Editing a minibinder against a stramenopile peptidylprolyl isomerase

The target was a peptidylprolyl isomerase from Stramenopiles, possibly a single domain of it: MGHREKEYSALDLKAGEVQVEVFVAGDGVNYPRKGQTVVVHYTAYLQDGKKFDSSRDRDKPFKFKLGAEQVIPGLDEGIERLCMKERAKIYIPADKAYGKRGFPGLYPFLYLPPNTNLVFDIELVTFK

The starting design was a 63-residue minibinder: GPNFATGIVSPKIVKEGEDKMKKPPKLFEKYEAFVNGEIEKLPEDVQEFARKFYKKVYEKIQQ

Every structure and outcome here came from prediction, and no affinity was measured.

We began with Asn3Tyr + Phe4Leu, which seemed, in the prediction, to bind less strongly than its parent, the starting design. In the binder's opening loop, Asn3 had rested against the target's helical Arg58, and the Phe4 backbone had hydrogen-bonded to that same arginine. The candidate could not be placed reliably, and neither edit could be blamed individually.

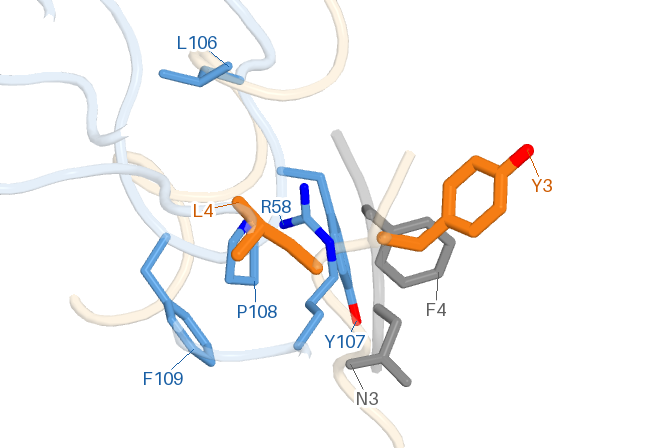
Asn3Tyr + Phe4Leu laid onto the parent's pose near target Arg58 and Leu106 to Phe109, with old side chains gray, new ones orange and target residues blue. The close-ups each come from a single predicted structure, whose polar contacts are dashed; the description keeps to bonds found in a majority of the models.

With Ser10Tyr, predicted binding deteriorated sharply. Ser10, just before the binder's first helix, had hydrogen-bonded to the backbone of target Glu69, paired backbones with Gln70, and nestled against Gln70 and Val71. The tyrosine left the pose uncertain. It too carries a hydroxyl, but on a long ring, probably too far out to replace serine's close bond.

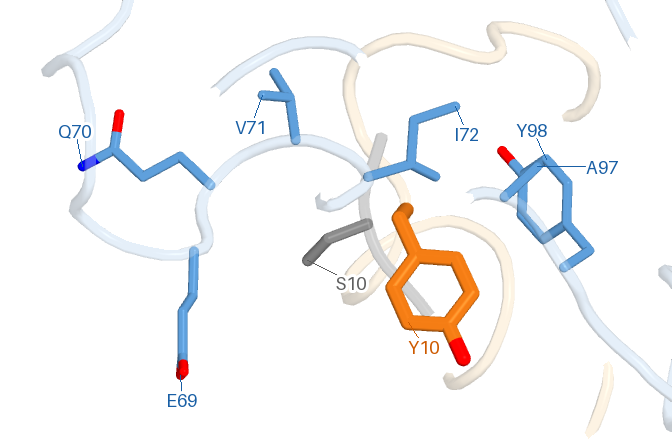
Ser10Tyr beside target Glu69, Gln70, Val71 and Ile72.

After Gly7Tyr + Phe34Tyr, the modelled interface was plausibly less stable than the parent's. The backbone of Gly7, in the opening loop, had bonded to target Asp53, while Phe34, in the second helix, had leaned on target Pro104. One edit added a whole ring and the other only a hydroxyl, but no dependable pose emerged to separate their effects.

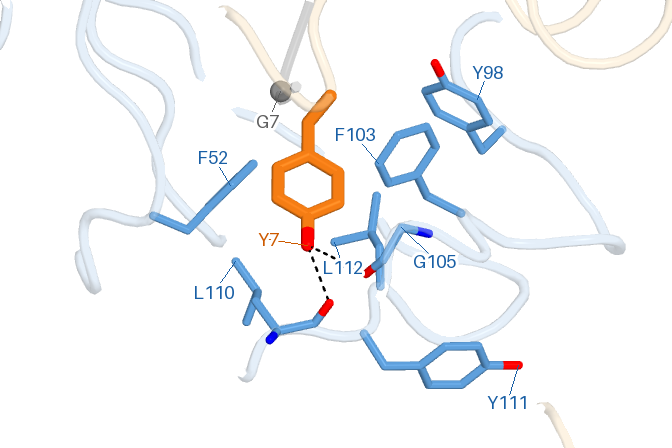
Gly7Tyr with target Phe52, Tyr98, Phe103 and Leu110.

For Phe34Val, the computed verdict was roughly neutral, and the parent stayed. The smaller valine gave up the contact with target Pro104 and found no lasting partner, while binder Ala50 picked up target Leu110. The ring at position 34 thus appeared dispensable in this design, perhaps because packing elsewhere compensated.

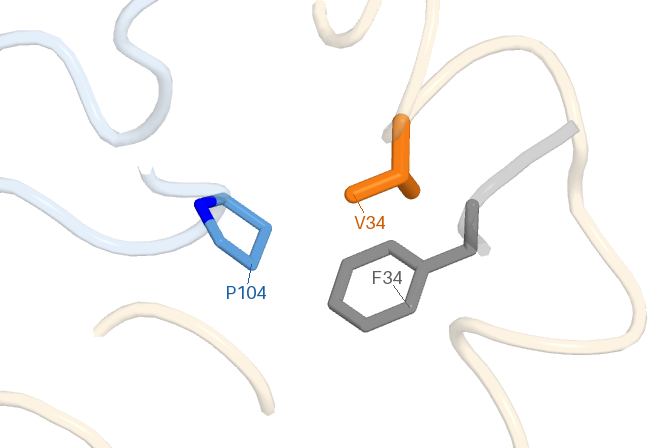
Phe34Val next to target Pro104.

The Gly7Val variant was predicted to hold the target less tightly than the parent. Where glycine had offered a backbone hydrogen bond to target Asp53, valine yielded no trustworthy arrangement. A side chain that branches so near the main chain may have been hard to accommodate in the loop as it then lay.

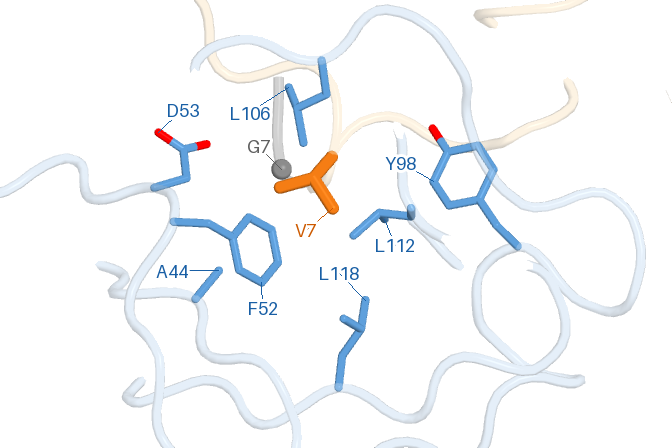
Gly7Val among target Ala44, Phe52, Asp53 and Tyr98.

Under Gly7Ala + Pro11Ser, expected binding fell steeply. Besides changing the glycine that bonded to target Asp53, this candidate removed the proline that began the first helix and lay against target Tyr98. Its placement was unresolved. Trading a rigid, nonpolar ring for serine could have cost both shape and packing, though the alanine might equally have been responsible.

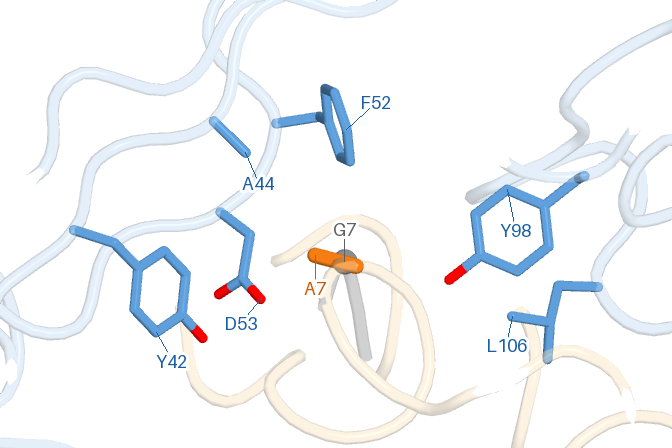
Gly7Ala near target Tyr42, Phe52, Asp53 and Tyr98.

Following Ile13Val + Tyr54Asp, the computed interface looked less stable. Ile13, in the first helix, had only grazed target Glu69 and Gln70, whereas Tyr54, in the third, had covered the target's loop at Phe103, Pro104 and Gly105. A short, charged aspartate would be a poor partner for that largely nonpolar surface, but with paired edits and an uncertain pose, this remained a suspicion.

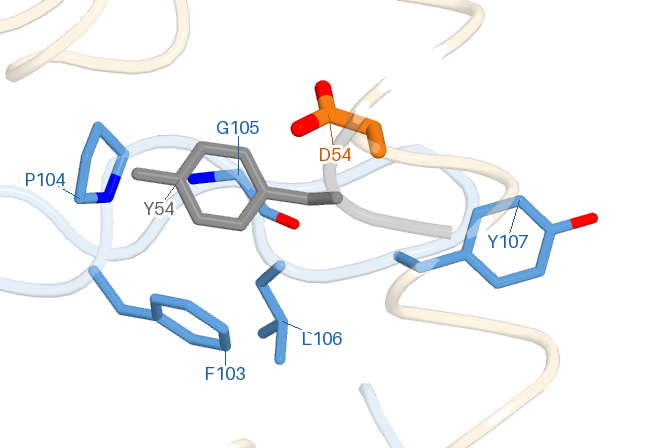
Tyr54Asp laid onto the parent's pose beside target Phe103, Pro104 and Gly105.

Pro11Phe was predicted to be strongly destabilizing. The proline's contact with target Tyr98 gave way to a complex that could not be modelled with confidence. Phenylalanine is also nonpolar, so greasiness was evidently insufficient; proline's compactness, or its restraint on the start of the helix, probably mattered.

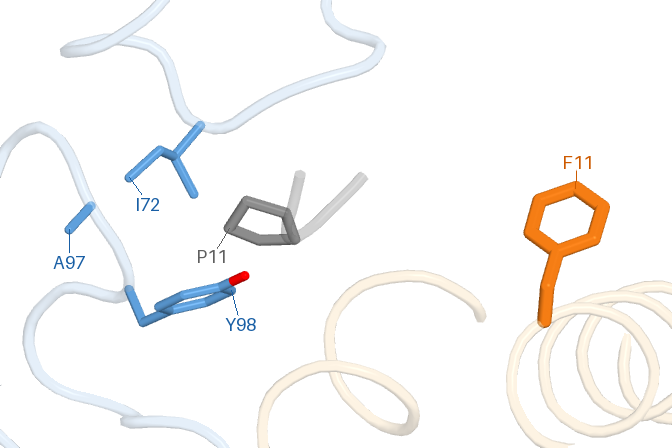
Pro11Phe laid onto the parent's pose near target Ile72, Ala97 and Tyr98.

The Ser10Leu candidate appeared, by computation, to bind far more weakly than the parent, and its position on the target was unclear. Leucine has no hydroxyl to offer the backbone of target Glu69, and it needs more room beside Gln70 and Val71. Together with the tyrosine result, this suggested a snug site suited to a small hydrogen-bonding side chain.

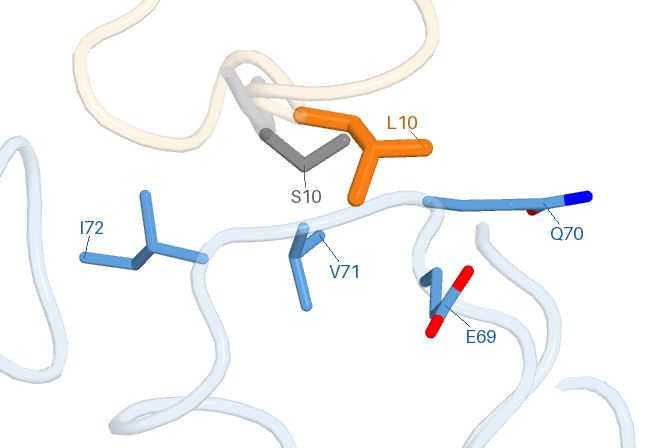
Ser10Leu against target Glu69, Gln70 and Val71.

With Tyr54Lys, modelled binding declined. The ring that had lain over target Phe103, Pro104 and Gly105 became a flexible, charged chain, and no clear pose was found. Both charges had now fared poorly here, pointing to the missing aromatic surface as a likely common cause.

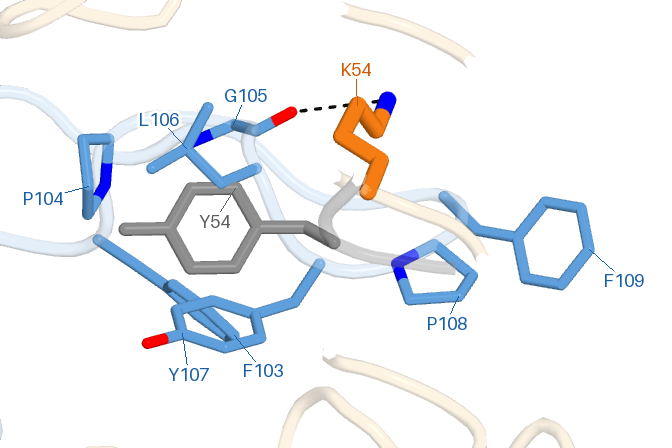
Tyr54Lys by the target loop from Phe103 to Phe109.

After Lys41Glu, the predicted interface was plausibly more stable, and this candidate became the parent. Neither lysine nor glutamate at this binder loop position kept a regular contact with the target, but the pose shifted. The Gly7 backbone gained a hydrogen bond to target Tyr98, and binder Tyr58 met target Tyr42 and bonded to Arg58. Meanwhile, binder Phe4 lost its bond to target Arg58, Ala5 left target Phe62, and Ile39 left target Tyr111. The contacts did not reveal why reversing the charge had this effect.

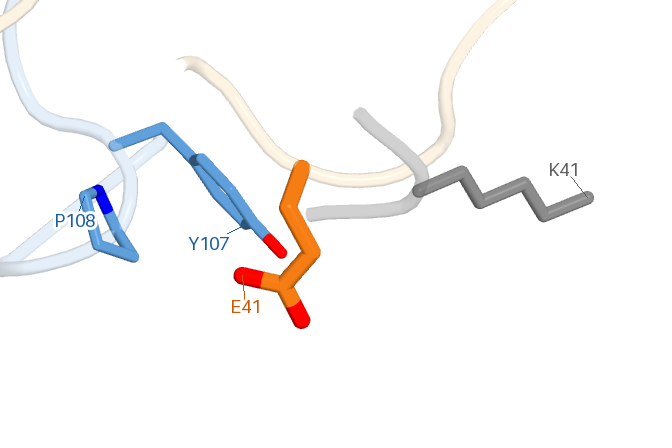
Lys41Glu with target Tyr107 and Pro108.

For Tyr54Gly, made on that new parent, the computed verdict was destabilizing. The tyrosine had been resting on target Phe103; glycine merely brushed Leu106, and binder Tyr58 lost its packing against target Tyr42. No charge was introduced, which strengthened the inference that the ring itself was useful, although glycine may also have loosened the helix.

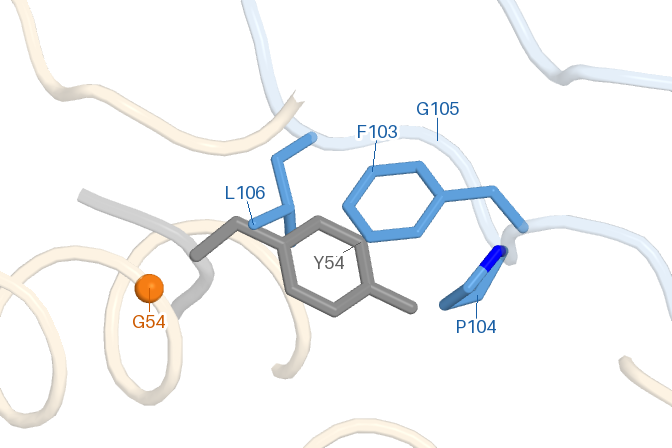
Tyr54Gly near target Phe103, Pro104, Gly105 and Leu106.

The Ile8Trp variant was predicted to bind more strongly than the parent and took its place. From the opening loop, Ile8 had reached into a hydrophobic pocket of target Tyr42, Phe62, Val71, Leu75 and Phe120. Tryptophan kept Tyr42, Phe62 and Val71, along with the backbone pairing to Ile72, but exchanged Leu75 and Phe120 for Gln70. Its broad ring may have suited the pocket's aromatic wall better.

Elsewhere, binder Ser10 settled against target Glu69, Pro11 met target Pro73, and Glu32 formed a salt bridge with target Arg101. Binder Tyr58 let go of target Tyr42 and Arg58, and Ile61 of target Phe62, so the gain came with a wider rearrangement.

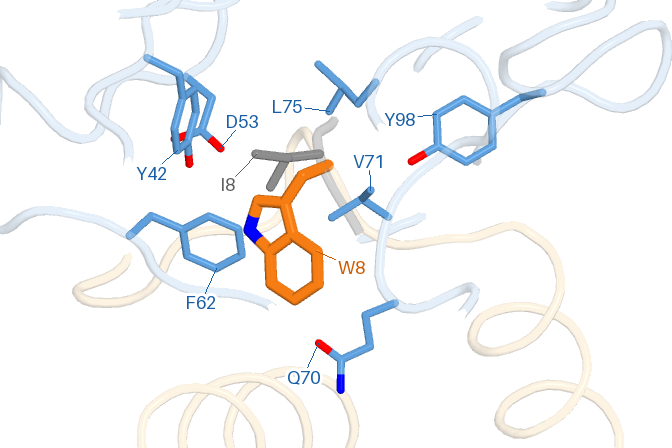
Ile8Trp among target Tyr42, Phe62, Gln70, Val71 and Leu75.

With Thr6Ile, predicted binding dropped far below that of the tryptophan-bearing parent. Thr6, in the opening loop, had sat against target Leu106, and the isoleucine candidate gave no credible pose. That contact alone did not explain the loss, since isoleucine should suit a leucine neighbor; threonine's hydroxyl or smaller size may have helped the loop.

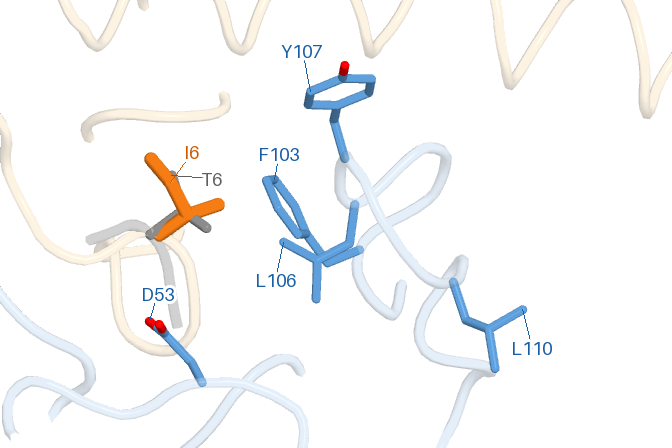
Thr6Ile near target Asp53, Phe103, Leu106 and Tyr107.

After Gly7Pro, the modelled interface appeared much less stable. Proline has no amide hydrogen to donate, and the glycine's backbone bond to target Asp53 disappeared. The new residue touched target Phe52 and Asp53 and made a backbone bond to Tyr98, while the salt bridge from binder Glu32 to target Arg101 was lost. Those new contacts apparently did not repay the losses.

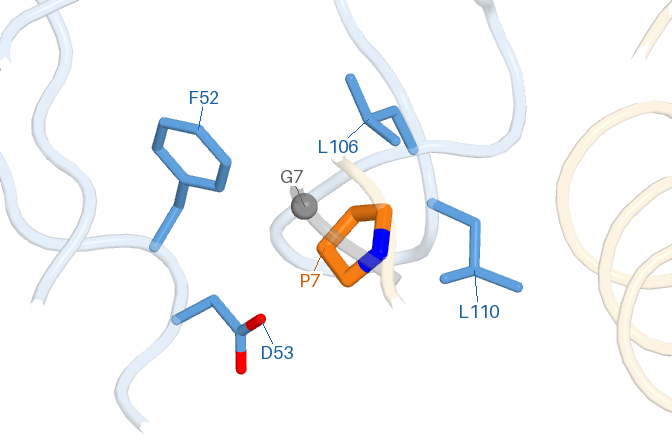
Gly7Pro beside target Phe52, Asp53, Leu106 and Leu110.

Gly7Pro + Ala50Ser was predicted to be stabilizing, and it became the parent. Again the glycine's bond to target Asp53 gave way to a backbone bond to Tyr98, but now the proline sat among target Tyr42, Ala44, Phe52, Asp53, Leu110 and Phe120. In the third helix, Ala50 had only skimmed target Gly105 and Leu106, whereas Ser50 rested on Gly105. Binder Ala5 also gained contact with target Asp53, and Val9 with target Tyr98.

Such a pocket makes chemical sense for proline, the residue these enzymes act on. Yet only Ser50 distinguished this candidate from the previous one, so it made the difference when proline was present, perhaps by helping the ring seat more deeply. Serine was never tried alone.

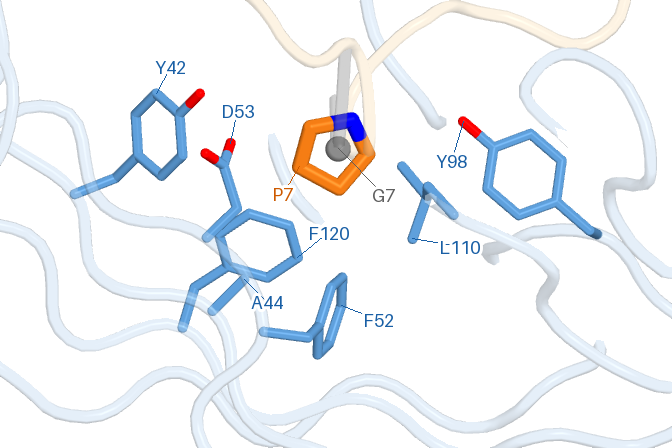
Gly7Pro within target Tyr42, Ala44, Phe52, Asp53, Tyr98, Leu110 and Phe120.

That candidate was the best overall, carrying Gly7Pro + Ile8Trp + Lys41Glu + Ala50Ser, with a confidently modelled interface and predicted binding far better than at the start.

Its sequence was: GPNFATPWVSPKIVKEGEDKMKKPPKLFEKYEAFVNGEIEELPEDVQEFSRKFYKKVYEKIQQ

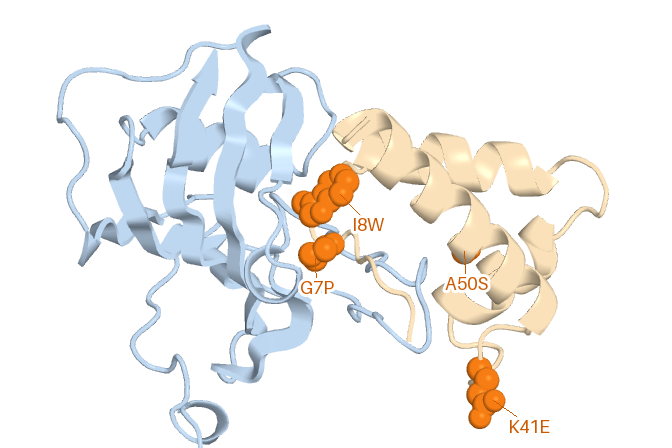
The whole final complex, with the target pale blue, the binder pale orange and side chains that differ from the start as orange spheres.

So what did this target want? The predictions favored an interface centered on binder positions 7 to 11. Proline at 7 filled the aromatic pocket around target Tyr42, Phe52 and Phe120, but helped only alongside serine at 50. Tryptophan at 8 lay against target Phe62 and Val71 and, in the final model, hydrogen-bonded to Tyr42. Backbone bonds to target Tyr98, Ile72 and Gln70 held this stretch in place, with a small serine at 10 and a compact proline at 11.

Around that core, the predictions favored keeping threonine at 6 and the tyrosine ring at 54 over the target's Phe103 loop, with glutamate at 41 helping indirectly. Salt bridges from binder Lys12 to target Glu69, and from Glu18 and Glu32 to target Arg101, were present but untested, while position 34 had tolerated valine early on. The predictions argued against bulk at 10 or 11, isoleucine at 6, charge or glycine at 54, and replacing Gly7 on its own with valine or proline.